The starting design was a 125-residue nanobody set against an SRPBCC domain-containing protein from a Chloroflexota bacterium, which it gripped mainly through its CDR3 loop.

The target sequence: MMEALKEDLKVFEVTRSFSAPVEVVYRAFTKAEALGRWGVGKTYDNLAVDLDVRPGGVIHHRVRAKESGDEWTFFGVYEHVEPNKKLAYTFDWKSDWRESPTPSLVTLTFHDRGQTTELELVHSRLPEPAMSSTETHWAEFLDLLEELLVKKEIA

The starting nanobody: EVQLVESGGGLVEAGGSLRLSCVASGLTFSNYVMAWFRQVPGQEREFVSHISGDGGRTYYADSVKGRFTISRDNAKNAMYLQMNELKPDDTAVYYCAAINEYSIPTSPNEGYDFWGQGTQVTVSS

Folding the sequences together gives this model.
Amino acid sequence: MMEALKEDLKVFEVTRSFSAPVEVVYRAFTKAEALGRWGVGKTYDNLAVDLDVRPGGVIHHRVRAKESGDEWTFFGVYEHVEPNKKLAYTFDWKSDWRESPTPSLVTLTFHDRGQTTELELVHSRLPEPAMSSTETHWAEFLDLLEELLVKKEIA
Amino acid sequence: EVQLVESGGGLVEAGGSLRLSCVASGLTFSNYVMAWFRQVPGQEREFVSHISGDGGRTYYADSVKGRFTISRDNAKNAMYLQMNELKPDDTAVYYCAAINEYSIPTSPNEGYDFWGQGTQVTVSS
């Protein structure tokens, strides 16, 4: 397999405010039950989430696409864990017949704003062709997270 | 504008061979997984074969394994399907399809972003 990633790698960035305290938002990213509820957006059904939230631990999320029925695994390794402040993990995906060419990196910074949380999300090491799907992925999933936090269905 | 144009279909006797071509335009060809699908009218579309962007990984449906060979020429923006030992059951419209190799699968249309208009293959007994 030729190395397709000697080219310029790109960065997707977004900042979102959530109407919840920082510890609630942080738990949404670090508790398997919570991640399984929001980390599927409208596209997927959750099958399983396995998290070992420590440097070197794994993040492993199995889903099924609602329309095709295809099963996908999103997976990676935590590189940085700072409770209620910062989280970084590598990001890959695979199925039975297709997989991401190289891992990317998700970095989350949680800013405590009292009753709200400002989340900085940086998804780096992206090949340019992945940019549009990455933007769509995060928008859909963070919109569902916001909805569930407003409804207090994630605590 | 992305276009995928198949060619090379036709009528052939059982046991014969055909070579299909798919020429792509409007995309960076090496970034795409290319695939062949086939469809008999009134039936669901059937996966035939995939090839990775660099050509290094191939996969075949069981029904064609050992008889069909997928390949690509990224310099010509072309993908090929060599079909040997053809059987009447191989009769179908054959479609070229493409999906961005780097995209997270968020599309509801079975994950493939672009499709050709098809080329007819008819295998007589």

All structures and binding effects here were computed, not measured. Numbering ran sequentially along each chain, without an antibody scheme.

The nanobody's Ile104 lay against target Phe74, Phe91, Trp93 and His137, with Pro105 alongside on target Trp72. Just before them, the loop's backbone hydrogen-bonded to target Arg98. This design served as the first lead, and every mutation was made in the nanobody.

The first mutant had tyrosine in place of His50, which rested on target Trp97, and leucine in place of Arg57, which grazed target Glu99. In summary, predicted binding went down. No reliable pose emerged. A larger ring or the loss of a positive charge near Glu99 could have been responsible.

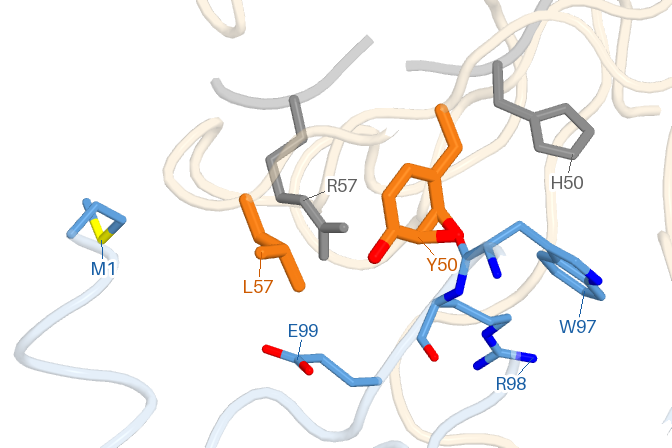
Tyrosine for His50 and leucine for Arg57 near target Trp97 and Glu99, with old side chains gray, new ones orange and target residues blue. Only one of the repeated predictions is pictured each time, with dashes for its possible hydrogen bonds; the description keeps to bonds found in a majority of the models.

Next came glutamine in place of Ile99, which brushed target Arg98, and tryptophan in place of Asn100. That asparagine bonded through its backbone to Arg98, lay against target Pro129 and hydrogen-bonded to the proline's backbone. According to the structural model, the pair decreased binding. The complex was left uncertain, and neither mutation could be singled out.

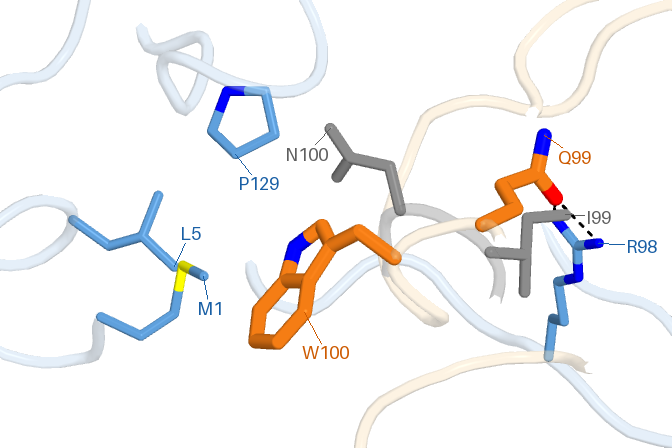
Glutamine for Ile99 and tryptophan for Asn100, with target Arg98 and Pro129.

Valine in place of Asn100 changed that same contact with target Pro129 on its own. On a quick pass, the prediction was that it hurt binding. It gave no dependable pose, perhaps because valine lacks asparagine's shape and polar amide.

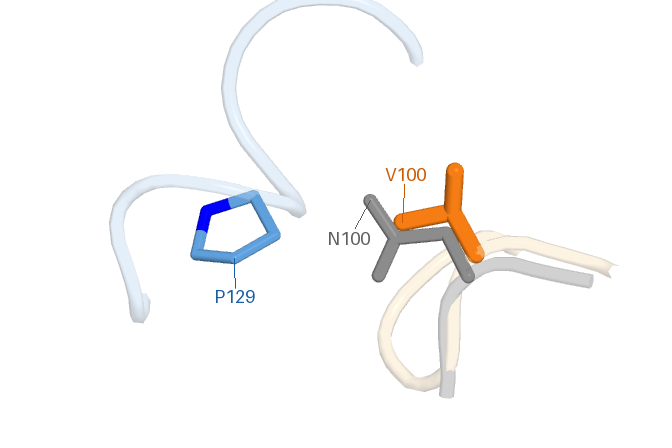
Valine for Asn100, beside target Pro129.

Isoleucine in place of Asn100 was then paired with leucine in place of Glu101, both at positions whose backbone bonded to target Arg98. Judged against the current lead, they conferred diminished predicted binding. The placement was again unclear. Two hydrophobic side chains may have suited this hydrogen-bonded stretch poorly.

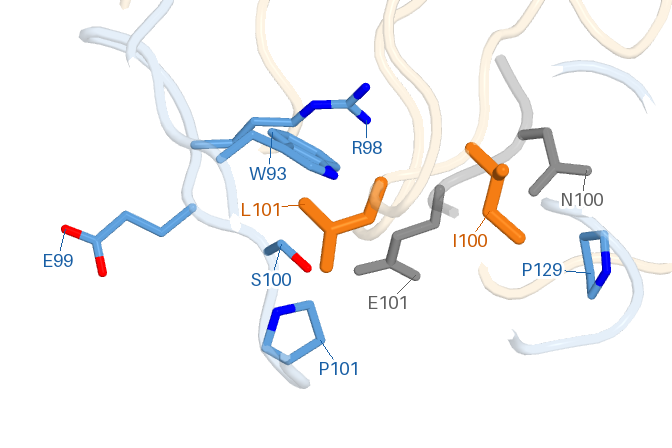
Isoleucine for Asn100 and leucine for Glu101, near target Arg98 and Pro129.

Another mutant carried serine in place of Asp54, which had no steady contact, and valine in place of Tyr102, which lay against target Pro101, Pro127, Pro129 and Ala130. With these applied, contact with the target was expected to strengthen, and this became the current lead. Valine kept the same partners while Ser54 stayed clear. Elsewhere, the nanobody's Phe47 met target Ser68 and its Tyr59 bonded to target Gly69, though Asn100 lost its bond to Pro129. A smaller residue may have let the nanobody settle differently, but serine's share was unknown.

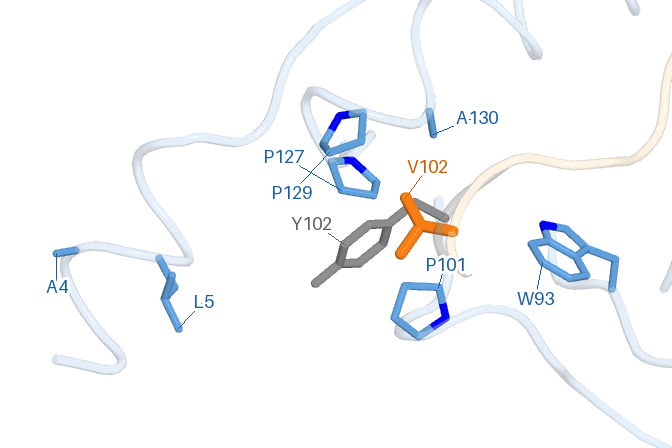
Valine for Tyr102, with target Pro101, Pro127, Pro129 and Ala130.

Phenylalanine in place of Val102 put a ring back on that proline-rich patch of the target. The summary was a steep fall in predicted binding. No convincing pose remained, which suggested that the patch preferred a compact side chain to an aromatic one.

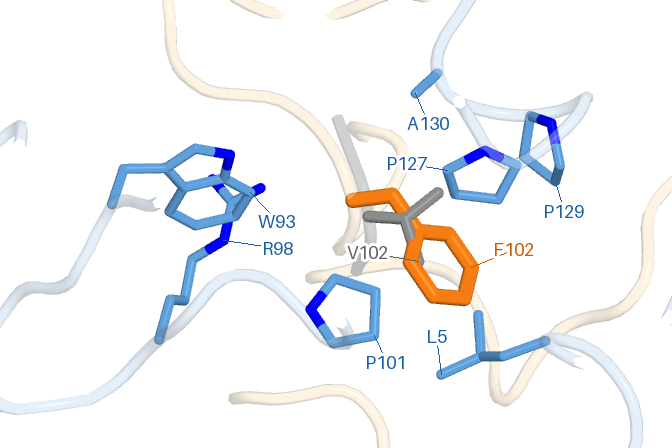
Phenylalanine for Val102, among target Pro101, Pro127, Pro129 and Ala130.

The next mutant had glutamine in place of Glu101, beside target Arg98, and glutamate in place of Ser107, which touched target Lys42 and Thr43 and made backbone bonds to Thr43 and Glu140. The structural model said that this greatly decreased binding, and it could not place the nanobody reliably. Removing an acid near Arg98 or adding one near Glu140 might each have been costly.

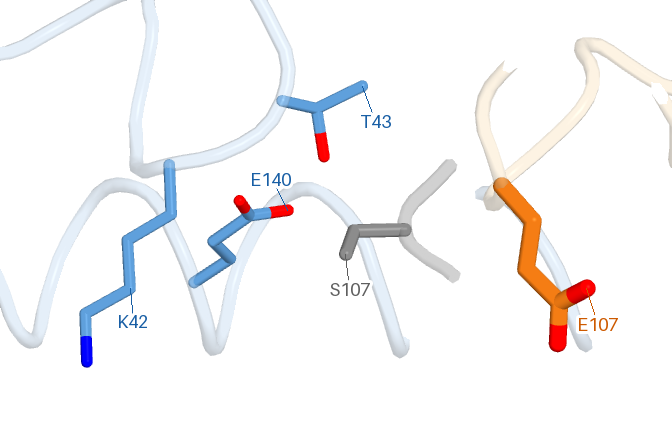
Glutamate for Ser107, near target Lys42, Thr43 and Glu140.

Lysine in place of Ser107, at that same site, came with proline in place of Ser103, which hydrogen-bonded to target Arg98 and Pro129. At a glance, the pair seemed to hurt predicted binding badly. The pose was unresolved. Proline lacks both a backbone NH and serine's hydroxyl, so it could have disrupted those bonds, although lysine's length might also have mattered.

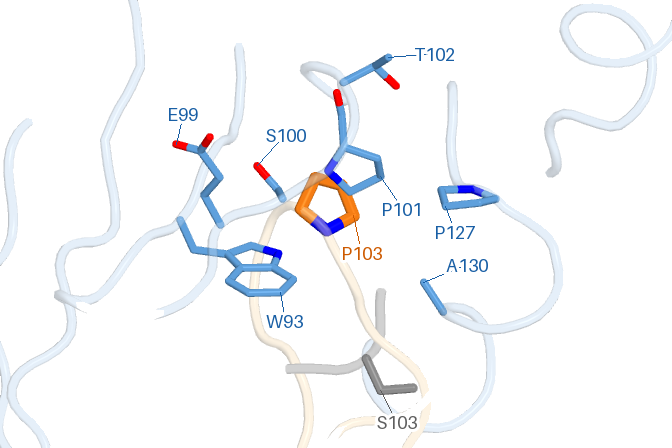
Proline for Ser103, laid onto the earlier design's pose near target Trp93, Pro101 and Pro127.

Isoleucine in place of Asn100 then returned alone, in a lead where the asparagine simply rested on target Pro129. Against that lead, it conferred greatly diminished predicted binding, with no trustworthy pose. Since the bond to Pro129 was already absent, its loss could not be the explanation.

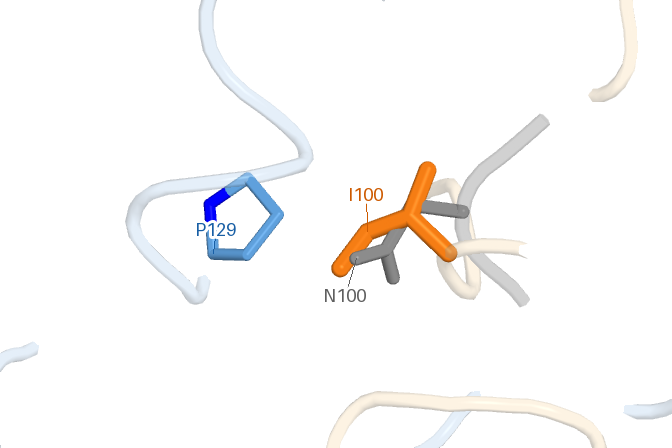
Isoleucine for Asn100, next to target Pro129.

Glutamine in place of Asn100 kept the amide by target Pro129 but added a carbon. With this mutation, contact was expected to weaken sharply. The complex was once more uncertain. Polarity alone apparently did not suffice, and asparagine's exact length may have helped shape the loop.

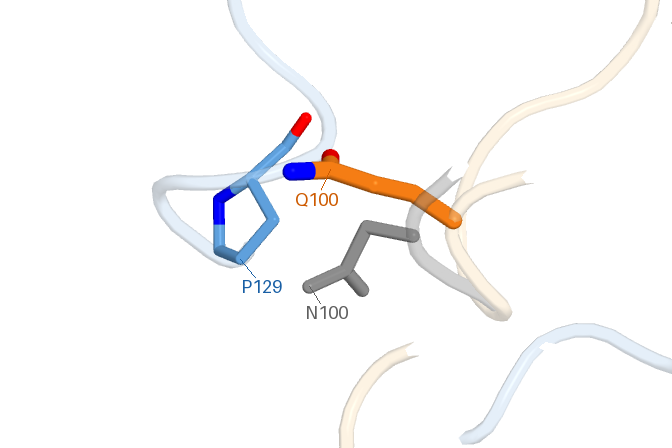
Glutamine for Asn100, alongside target Pro129.

Lysine in place of Ile104 was combined with threonine in place of Glu110. The isoleucine lay on target Trp93 and His137 and bonded through its backbone to Ser133, while the glutamate bonded to target Glu67 and Ser68, close to the like charge of Asp70. In short, predicted binding dropped a long way. No firm pose appeared. A charge in an aromatic pocket was a plausible cause, though threonine was never tested alone.

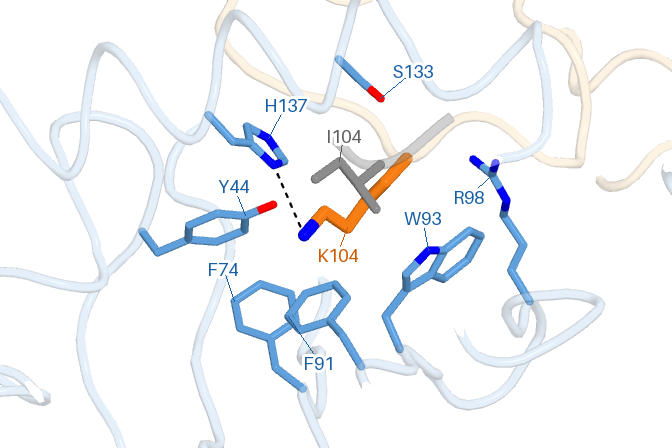
Lysine for Ile104, among target Phe74, Phe91, Trp93 and His137.

Methionine in place of Glu110 altered only that position near target Ser68 and Asp70. According to the model, it increased binding, and this mutant became the current lead. Methionine kept the backbone bond to target Glu67 and settled against Ala65, Glu67 and Ser68. Relief from repulsion, together with that packing, probably outweighed the lost bonds to Ser68.

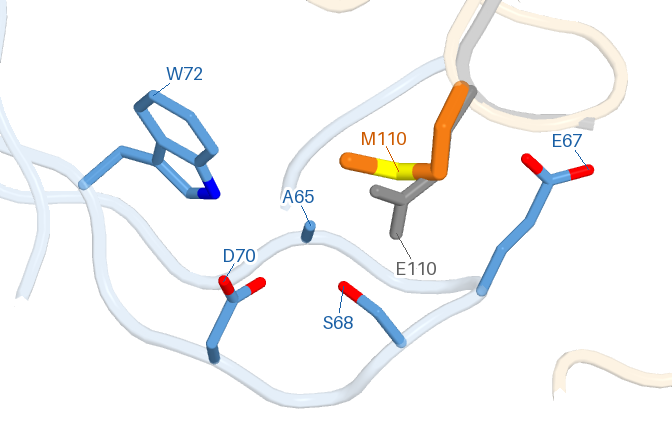
Methionine for Glu110, with target Ala65, Glu67, Ser68 and Asp70.

Then came glutamine in place of Ile51, which had no steady contact, and threonine in place of Ser107, which now touched target Lys42 and hydrogen-bonded to Thr43. A quick look at the prediction suggested that they helped binding, and both were carried forward. Thr107 held Thr43 through its backbone and hydrogen-bonded to target Glu140. Gln51 only skimmed target Trp97, but its neighbour Ser52 came to rest on that ring. Either mutation could have supplied the gain.

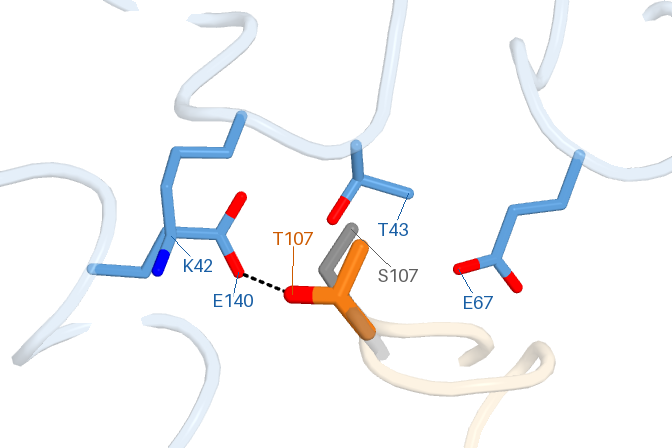
Threonine for Ser107, near target Lys42, Thr43 and Glu140.

Glutamine in place of Tyr59 came with alanine in place of Pro105. The tyrosine bonded to the backbone of target Gly69 and covered Gly69, Asp70 and Trp97, while the proline lay on target Trp72 and Trp93, with a backbone bond to Tyr44. Judged against the current lead, the pair conferred much poorer predicted binding. Gln59 held only Asp70, and Ala105 hardly reached the target. Ile104 picked up Trp72, but Thr107 and Met110 lost their backbone bonds to Thr43 and Glu67. Giving up both rings probably cost packing and loop rigidity.

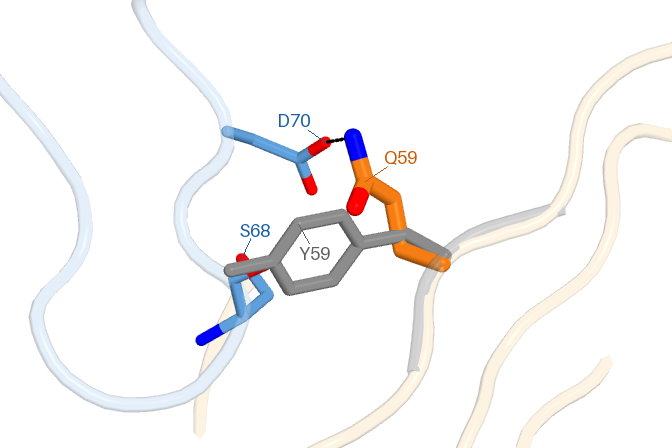
Glutamine for Tyr59 near target Ser68 and Asp70, with the old binder laid onto the new pose.

Glutamate in place of Met110 restored the original residue where methionine lay on target Ala65 and Glu67. With that applied, contact was expected to weaken. Glutamate bonded to target Ser68 but again sat near Asp70, and the nanobody's Val102, Ile104 and Asn109 each lost a contact. This supported the idea that an acid was unwelcome here.

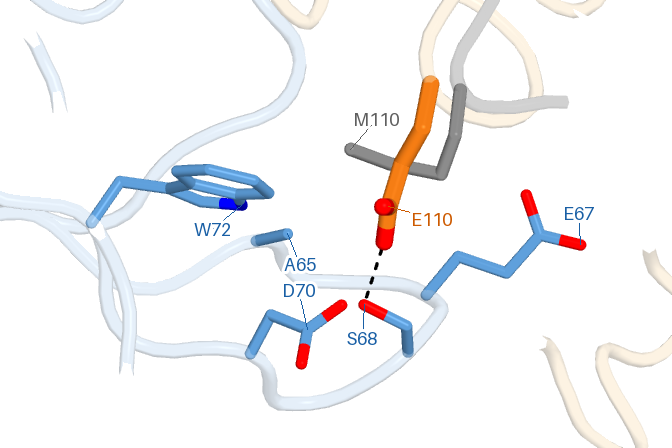
Glutamate for Met110, beside target Ala65, Glu67, Ser68 and Asp70.

Glutamate in place of Tyr59, the residue spanning target Gly69 and Trp97, was paired with phenylalanine in place of Thr107, which bonded to target Thr43 and Glu140. Summed up, predicted binding moved downward. Glu59 touched only target Asp70 and sat near the like charge of Asp96. Phe107 rested on target Lys42, with backbone bonds to Thr43 and Glu140, while Asn100 lost its bond to Arg98 and Ile104 left Phe91. Repulsion and the missing hydroxyl at 107 were both possible causes.

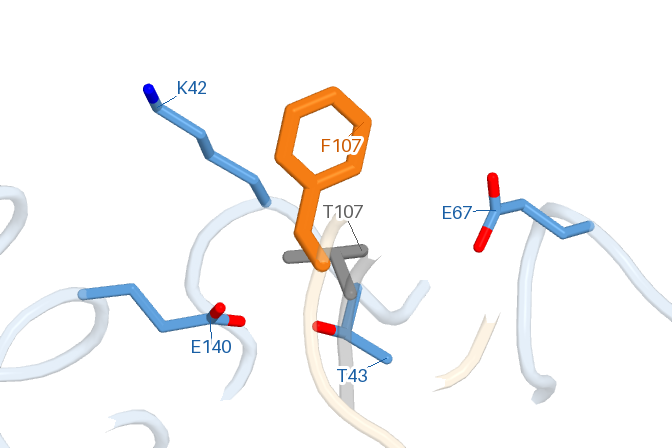
Phenylalanine for Thr107, with target Lys42, Thr43 and Glu140.

Isoleucine in place of Tyr59, again over target Gly69, Asp70 and Trp97, accompanied alanine in place of Asn100, which held target Arg98 and Pro129. According to the structural model, they decreased binding substantially. Ile59 kept only Trp97, and Ala100 only Pro129. The nanobody's His50 also lost a bond to target Asp70, and Ile104 let go of target Phe91 and Ser133. Both shorter side chains may have loosened the fit.

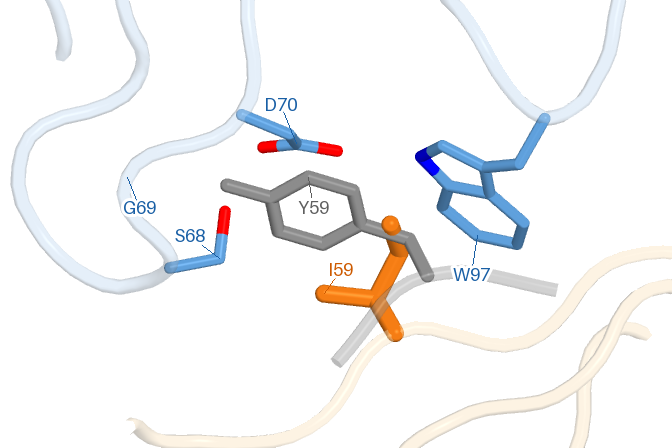
Isoleucine for Tyr59, near target Gly69, Asp70 and Trp97.

The best design overall therefore carried Gln51, Ser54, Val102, Thr107 and Met110. Its interface was confidently modelled, and its predicted binding was far better than at the start.

Its sequence: EVQLVESGGGLVEAGGSLRLSCVASGLTFSNYVMAWFRQVPGQEREFVSHQSGSGGRTYYADSVKGRFTISRDNAKNAMYLQMNELKPDDTAVYYCAAINEVSIPTTPNMGYDFWGQGTQVTVSS

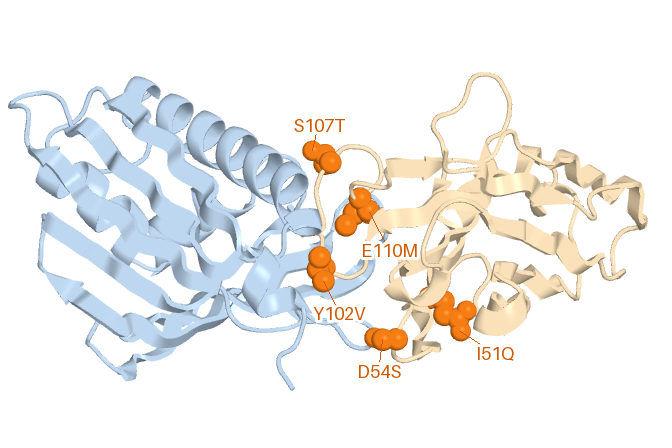
The whole final complex, with the target pale blue, the nanobody pale orange and side chains that differ from the start as orange spheres.

Taken together, the predictions favored a CDR3 with compact hydrophobic residues at its centre: Val102 on the target's proline patch, Ile104 in its aromatic pocket, and Pro105 on target Trp72 and Trp93. They favored keeping Asn100, Glu101 and Ser103 along target Arg98, and uncharged methionine at 110 near target Asp70. A small hydroxyl residue at 107, by target Thr43 and Glu140, and Tyr59, bridging target Gly69 and Trp97, also looked suitable, though that evidence came from paired mutations, as it did for 101 and 103 to 105. The clearest things to avoid were replacing Asn100, a ring at 102 and an acid at 110, with more tentative warnings against a charge at 59, 104 or 107.